# Fitting a helical minibinder to a DUF6894 family protein

A binder for this site on a DUF6894 family protein from *Methylobacterium* faces a mixed surface. Aromatic and aliphatic side chains lie beside acidic and basic ones, so covering the nonpolar patch risks stripping water from nearby charges. All structures and binding outcomes here are computed predictions, not measurements.

Target sequence: MEVHMICRFYFDLADGHTAIQDEEGVEADNYDQALRQASAEIDAMHVRGEMAGIAPYWQLVIRDENGTILSSIPLS

Starting binder, 71 residues: VLEEFRAQGGTREETLERLERDIEIAEDELKEAYRRVRLEGRATEEDVRRMRRAMERIQELWEAYDELAAQ

In silico complex, binder last:
């Protein structure tokens, strides 16, 4: 069975004081695909800009279009 | 960082306000760099460098703000 439900997920940045909301979001078939996209973006950031020096508190927060926090991924 | 802000003179409240303004500027820089990353779907070296600098600046400013506010 082929099920294509386009969902929109948002990748916010947060460190405990500051929160930067992703206003664009991404379209993904489901949460697992959104998680893989977020991980790939984090990996790309490490290759291009060396995020290793960033304080351990910065995270990429995956939020659905209802505002529900689904997971948080450290950028370090 | 706090010493740099204190050297500008003014009251404690005025110094806190300047810190808040610089925090907002740094947060806007981070938002702008991140928006480009989100629109392109892939981080460029320049965008990531700007994000990292903004993140470091935000942390410096909040540390100074918290220290001064605790006095």
């Amino acid at each position: 069975m082929e099920v294509h439900m386009i969902c929109r997920f948002y990748f916010d940045l947060a460190d405990g004081h500051t929160a930067i909301q992703d206003e664009e979001g991404v379209e993904a078939d489901n949460y697992d695909q959104a998680l893989r996209q977020a991980s790939a973006e984090i990996d790309a950031m490490h290759v291009r800009g060396e995020m290793a020096g960033i304080a351990p508190y910065w995270q990429l927060v995956i939020r659905d279009e209802n505002g529900t926090i689904l997971s948080s991924i450290p950028l370090s | 960082v706090l010493e740099e802000f204190r050297a500008q003179g003014g009251t404690r409240e005025e110094t806190l306000e300047r810190l808040e303004r610089d925090i907002e500027i740094a947060e806007d820089e981070l938002k702008e760099a991140y928006r480009r990353v989100r629109l392109e779907g892939r981080a460029t070296e320049e965008d990531v460098r700007r994000m990292r600098r903004a993140m470091e600046r935000i942390q410096e400013l909040w540390e100074a703000y918290d220290e001064l506010a605790a006095q």

The binder meets the target through helices 2 and 3 and the loop between them. Helix 2 lies against target Phe11, Leu13 and Ile20, and helix 3 against target Met45, Ile54 and Trp58. Each trial alters the working design, meaning the best so far. Residues belong to the binder unless marked as the target's.

## 1. R12K, E45P, V48L and Q59T

Built from the starting design, the variant with R12K, E45P, V48L and Q59T is predicted to be the stronger binder. On helix 3, the longer Leu48 keeps target Met45 and trades target Met51 for target Arg48 and Glu50. Thr59 replaces a loosely engaged glutamine, packing against target Tyr57 and hydrogen-bonding to target Trp58. Pro45 only grazes the surface, and Lys12 makes no lasting contact. The contributions cannot be separated, and all four edits carry forward.

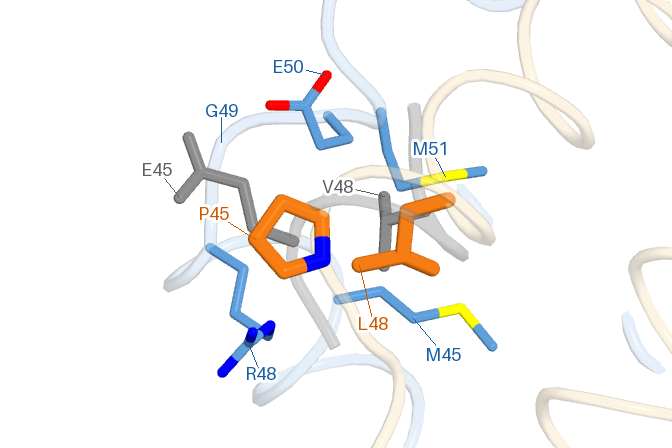
V48L and E45P near target Met45, Arg48 and Glu50, with old side chains gray, new ones orange and target residues blue. The close-ups each come from a single predicted structure, whose polar contacts are dashed; the text counts only contacts that most of the models share.

## 2. A43D, R52Y, M55Y and W62I

In this model, A43D, R52Y, M55Y and W62I appear to leave the binder far worse at binding. No reliable pose emerges, so the new contacts are unknown. Previously, Ala43, Arg52 and Trp62 hydrogen-bond to the target, while Met55 rests against target Ile54, Trp58 and Leu75. A rigid tyrosine may fit poorly there, but any of the edits could be responsible. None is kept.

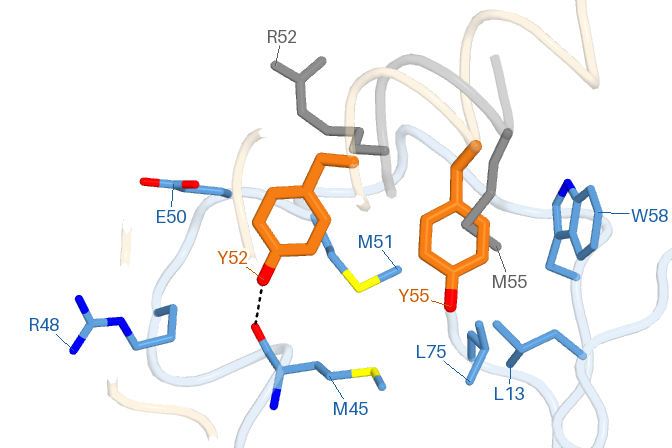
M55Y and R52Y with target Glu50, Met51, Trp58 and Leu75.

## 3. Y34S, R38V, L48K and E56D

For Y34S, R38V, L48K and E56D, the prediction flags a large affinity loss. On helix 2, Ser34 loses the tyrosine's packing and its hydrogen bond to the backbone of target Phe11. Val38 forfeits salt bridges to target Asp22 and Glu41. Lys48 brings positive charge near target Arg48, while Asp56 remains peripheral. A new salt bridge from Arg35 to target Glu24 apparently cannot compensate, and the set is dropped.

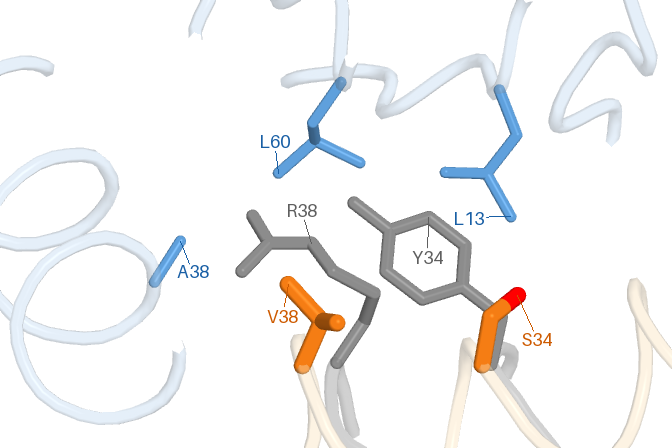
R38V and Y34S near target Leu13, Ala38 and Leu60, with the old binder laid onto the new pose.

## 4. M55E and D66N

With M55E and D66N in place, predicted binding falls sharply. Glu55 still lies against target Ile54 and Trp58 but loses target Leu75, and its carboxylate probably pays a desolvation cost in these nonpolar surroundings. Farther along helix 3, Asn66 loses the hydrogen bond to target His17, which may also matter. Both edits are discarded.

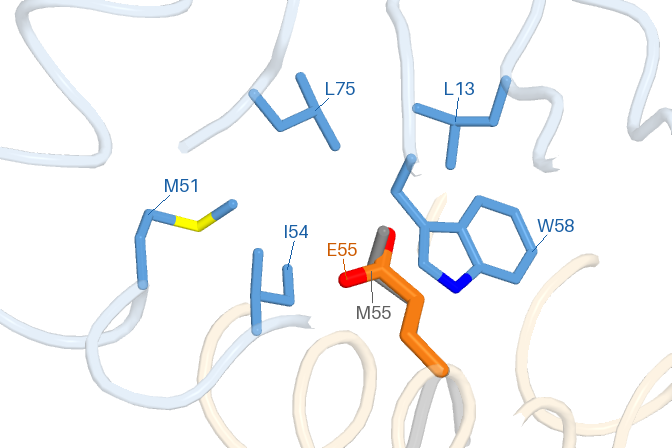
M55E among target Leu13, Ile54, Trp58 and Leu75.

## 5. E56V

Here E56V is examined, and modelled binding is enhanced by it. Glu56, on helix 3, merely brushes target Ala52 and Gly53. Valine packs against target Ile54, plausibly extending the hydrophobic interface, and Arg52 gains contact with target Ala52. The edit joins the working design.

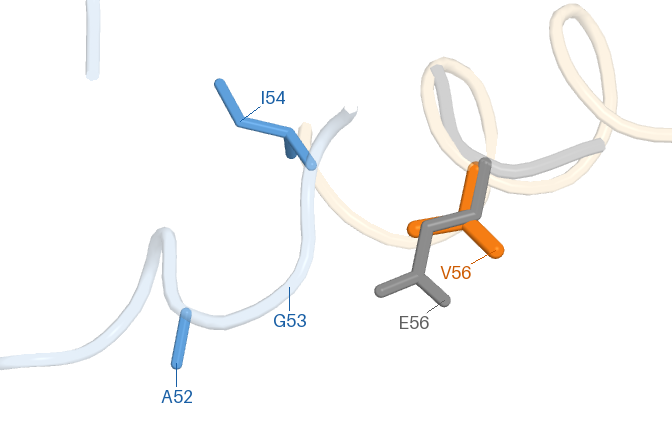
E56V beside target Ala52, Gly53 and Ile54.

## 6. E40P

It seems that E40P is inconsequential for predicted binding. In the loop, proline reaches target Glu24, whereas glutamate has no stable partner. An added contact need not bring a benefit, and the working design is unchanged.

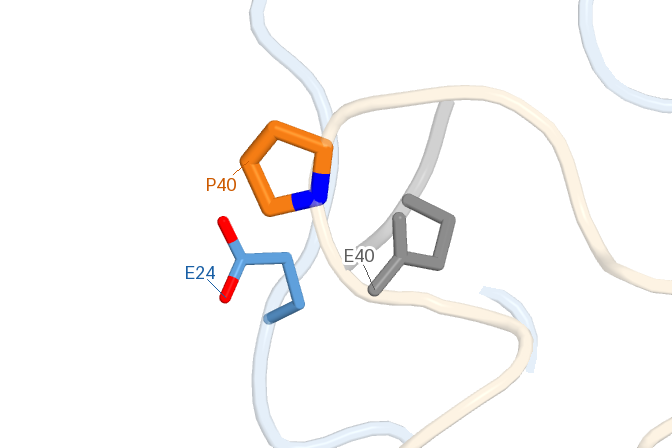
E40P beside target Glu24.

## 7. R6L

The R6L variant is computed to bind neither more strongly nor more weakly than the working design. Neither side chain at this helix 1 position engages the target, which likely explains the indifference. Arg6 stays.

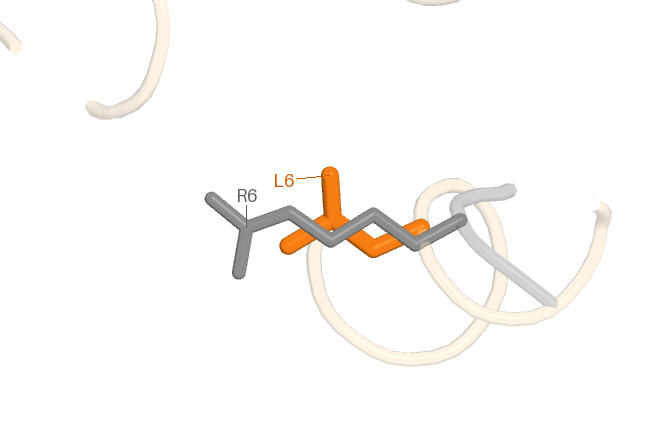
R6L, with no target residue close enough to draw.

## 8. E32D

In this model, E32D appears to leave binding no better or worse. The edit shortens an acidic helix 2 side chain that has no lasting target contact. Elsewhere, binder Met51 gains packing against target Met51, while Ala43 loses its backbone hydrogen bond to target Arg48. Glu32 is retained.

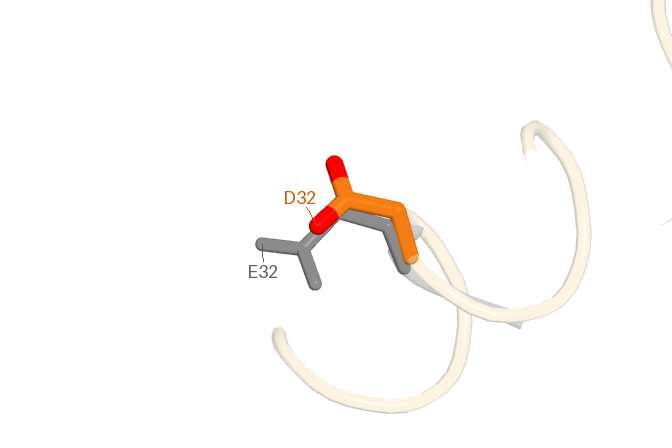
E32D, with no target residue within drawing range.

## 9. E27I, Y34D, L48E and M51R

For E27I, Y34D, L48E and M51R, the prediction flags a steep drop in affinity. Ile27 cannot keep the hydrogen bond to target Thr18, and Asp34 gives up the ring's packing and the bond to target Phe11. Glu48 and Arg51 form salt bridges with target Arg48 and Glu41, respectively, although Arg51 also approaches the like charge of target Arg48. The new ion pairs seem a poor exchange for what is lost, and the edits are rejected.

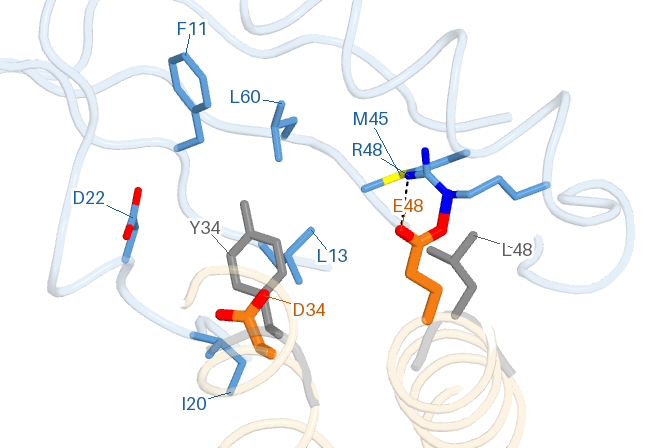
Y34D and L48E with target Phe11, Leu13, Met45 and Arg48.

## 10. D47G

With D47G in place, computed binding stays level. Neither residue at this helix 3 position holds a target contact. The bond from Ala43 to target Arg48 again disappears without evident cost, suggesting that it contributes little. Asp47 stays.

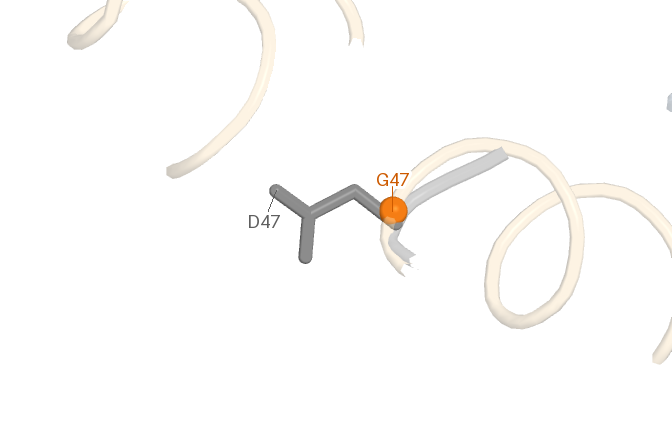
D47G, with no target residue near enough to show.

## 11. Y34R and R38A

Here Y34R and R38A are examined, and predicted binding is greatly diminished. Arg34 preserves the hydrogen bond to target Phe11 and contact with target Leu13, and even pairs with target Glu41, but no longer packs against target Phe11 or Asp22. Ala38 loses all the arginine's contacts. Keeping the backbone bond is apparently insufficient, and neither edit is adopted.

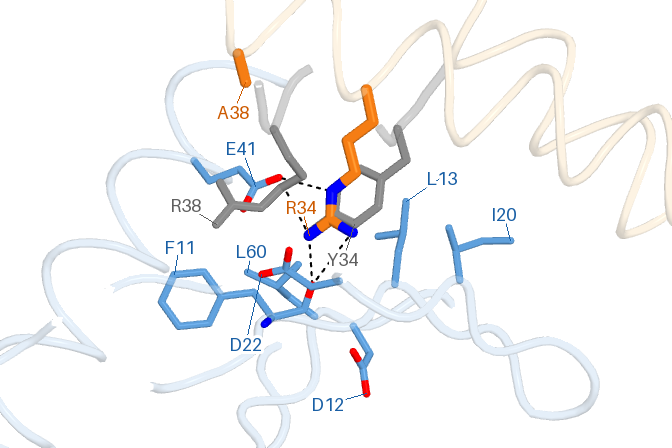
Y34R and R38A near target Phe11, Leu13, Asp22 and Glu41.

## 12. R38Q

Placed in the working design, R38Q seems inconsequential for modelled binding. Glutamine replaces the arginine's packing and its salt bridges to target Asp22 and Glu41 with a hydrogen bond to that aspartate. The charge therefore looks dispensable. This casts suspicion on Y34R in trial 11, although alanine also lacks glutamine's hydrogen-bonding group. Arg38 remains.

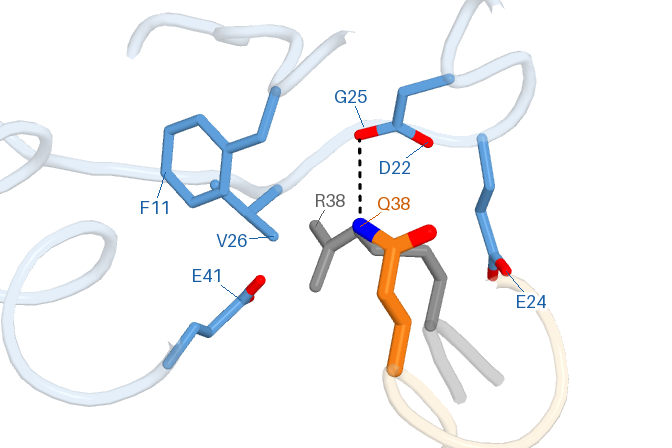
R38Q near target Phe11, Asp22, Glu24 and Glu41.

## 13. R49M

The R49M variant is predicted to be neither a stronger nor a weaker binder. Methionine removes a salt bridge from helix 3 to target Glu50 and makes no lasting contact of its own. Surface ion pairs often yield little because water competes for both charges, which may apply here. The edit is set aside.

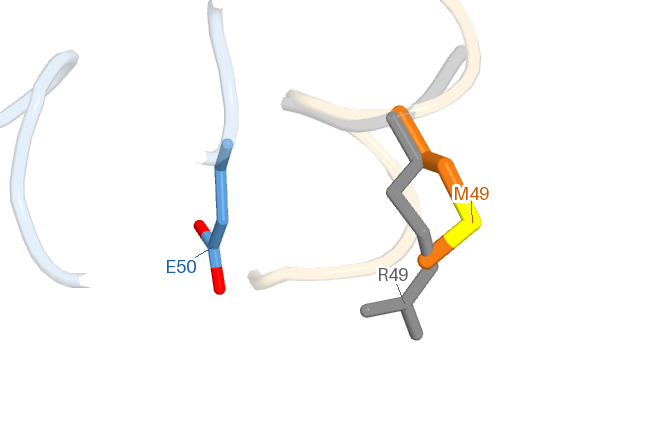
R49M beside target Glu50.

## 14. E40P and R42G

In this model, E40P and R42G appear to leave the binder better at binding. Neither loop position holds a target contact before or after. Arg49 and Met51 gain packing against target Glu50 and target Met51, while Tyr34 and Arg38 lose packing against target Asp22, so the contacts offer no clear explanation. Since E40P alone is neutral, Gly42 seems to matter, perhaps by easing the loop's turn, alone or with proline. Both edits enter the working design.

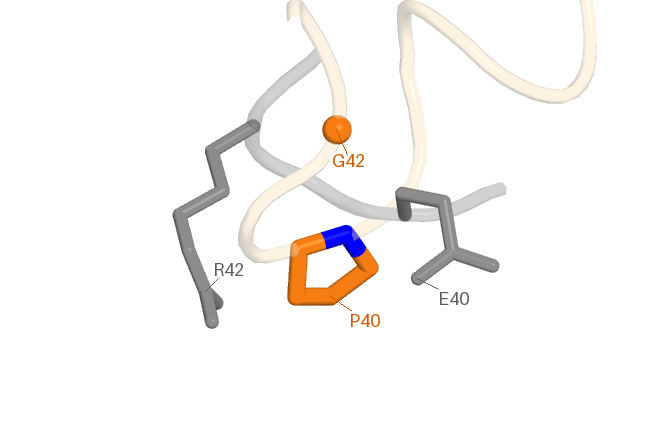
R42G and E40P, with no target residue close enough to draw.

## 15. E27Q, P45E, L48V and W62R

For E27Q, P45E, L48V and W62R, the prediction flags an affinity loss. Gln27 and Arg62 keep their predecessors' contacts, including hydrogen bonds to target Thr18. The other edits restore starting residues: Glu45 loses target Glu50, and Val48 touches target Gly49 in place of target Met45, Glu50 and Met51. Reduced packing is a plausible cause, though no edit is isolated. The working design stands.

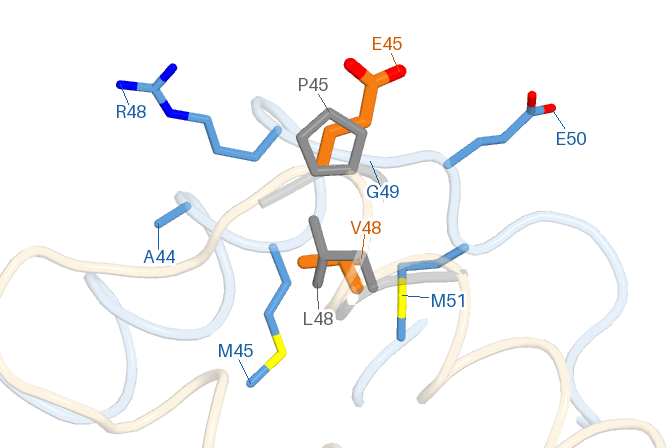
L48V and P45E near target Met45, Arg48, Gly49, Glu50 and Met51.

## 16. I23L, E27R, K31I and Y34E

With I23L, E27R, K31I and Y34E in place, expected binding falls steeply. Along helix 2, Leu23 stays out of contact, Arg27 loses the hydrogen bond to target Thr18, and Ile31 keeps target Ile20 but loses the salt bridge to target Glu23. Glu34 lacks the bond to target Phe11 and sets a charged side chain against nonpolar target Leu13, probably at a cost. None of the edits is kept.

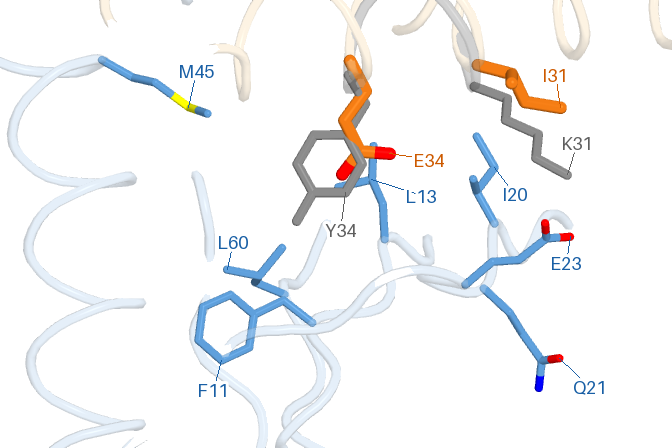
Y34E and K31I near target Phe11, Leu13, Ile20 and Glu23.

## What the target wants from a binder

The best design comes from trial 14 and is predicted to bind far better than the start. It carries R12K, E40P, R42G, E45P, V48L, E56V and Q59T.

Final sequence: VLEEFRAQGGTKEETLERLERDIEIAEDELKEAYRRVRLPGGATPEDLRRMRRAMVRITELWEAYDELAAQ

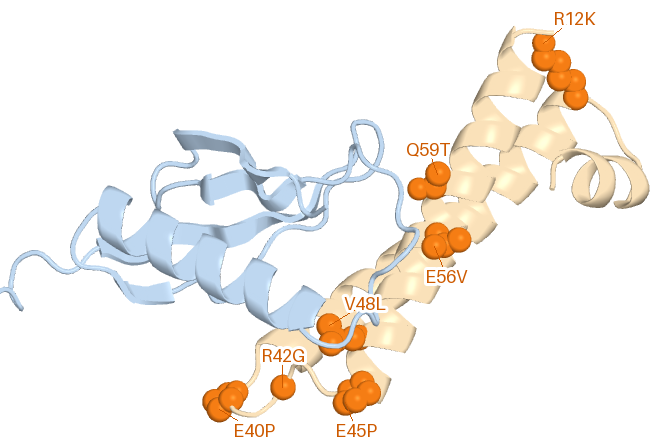
The final complex, with the target pale blue, the binder pale orange and side chains that differ from the start as orange spheres.

The predictions favor a nonpolar face on helix 3: Leu48 and Met51 against the target's methionines, with Met55, Val56 and Ile58 covering target Ile54 and Trp58. Of these, only Val56 has its benefit isolated. Hydrogen bonds border this face, from Thr59 to target Trp58, from Glu27 and Trp62 to target Thr18, and from Asp66 to target His17.

On helix 2, beside the nonpolar Leu30, they favor Tyr34, which combines ring packing against target Leu13 with a bond to the backbone of target Phe11. Every variant replacing it fares far worse, though each carries other edits. In the loop, Pro40 with Gly42 is favored despite making no direct contact.

The salt bridges of Arg38 and Arg49 appear individually expendable. What the predictions disfavor are combinations that remove the tyrosine, shorten Leu48, or put charge into the hydrophobic positions 48 and 55, even when new ion pairs form.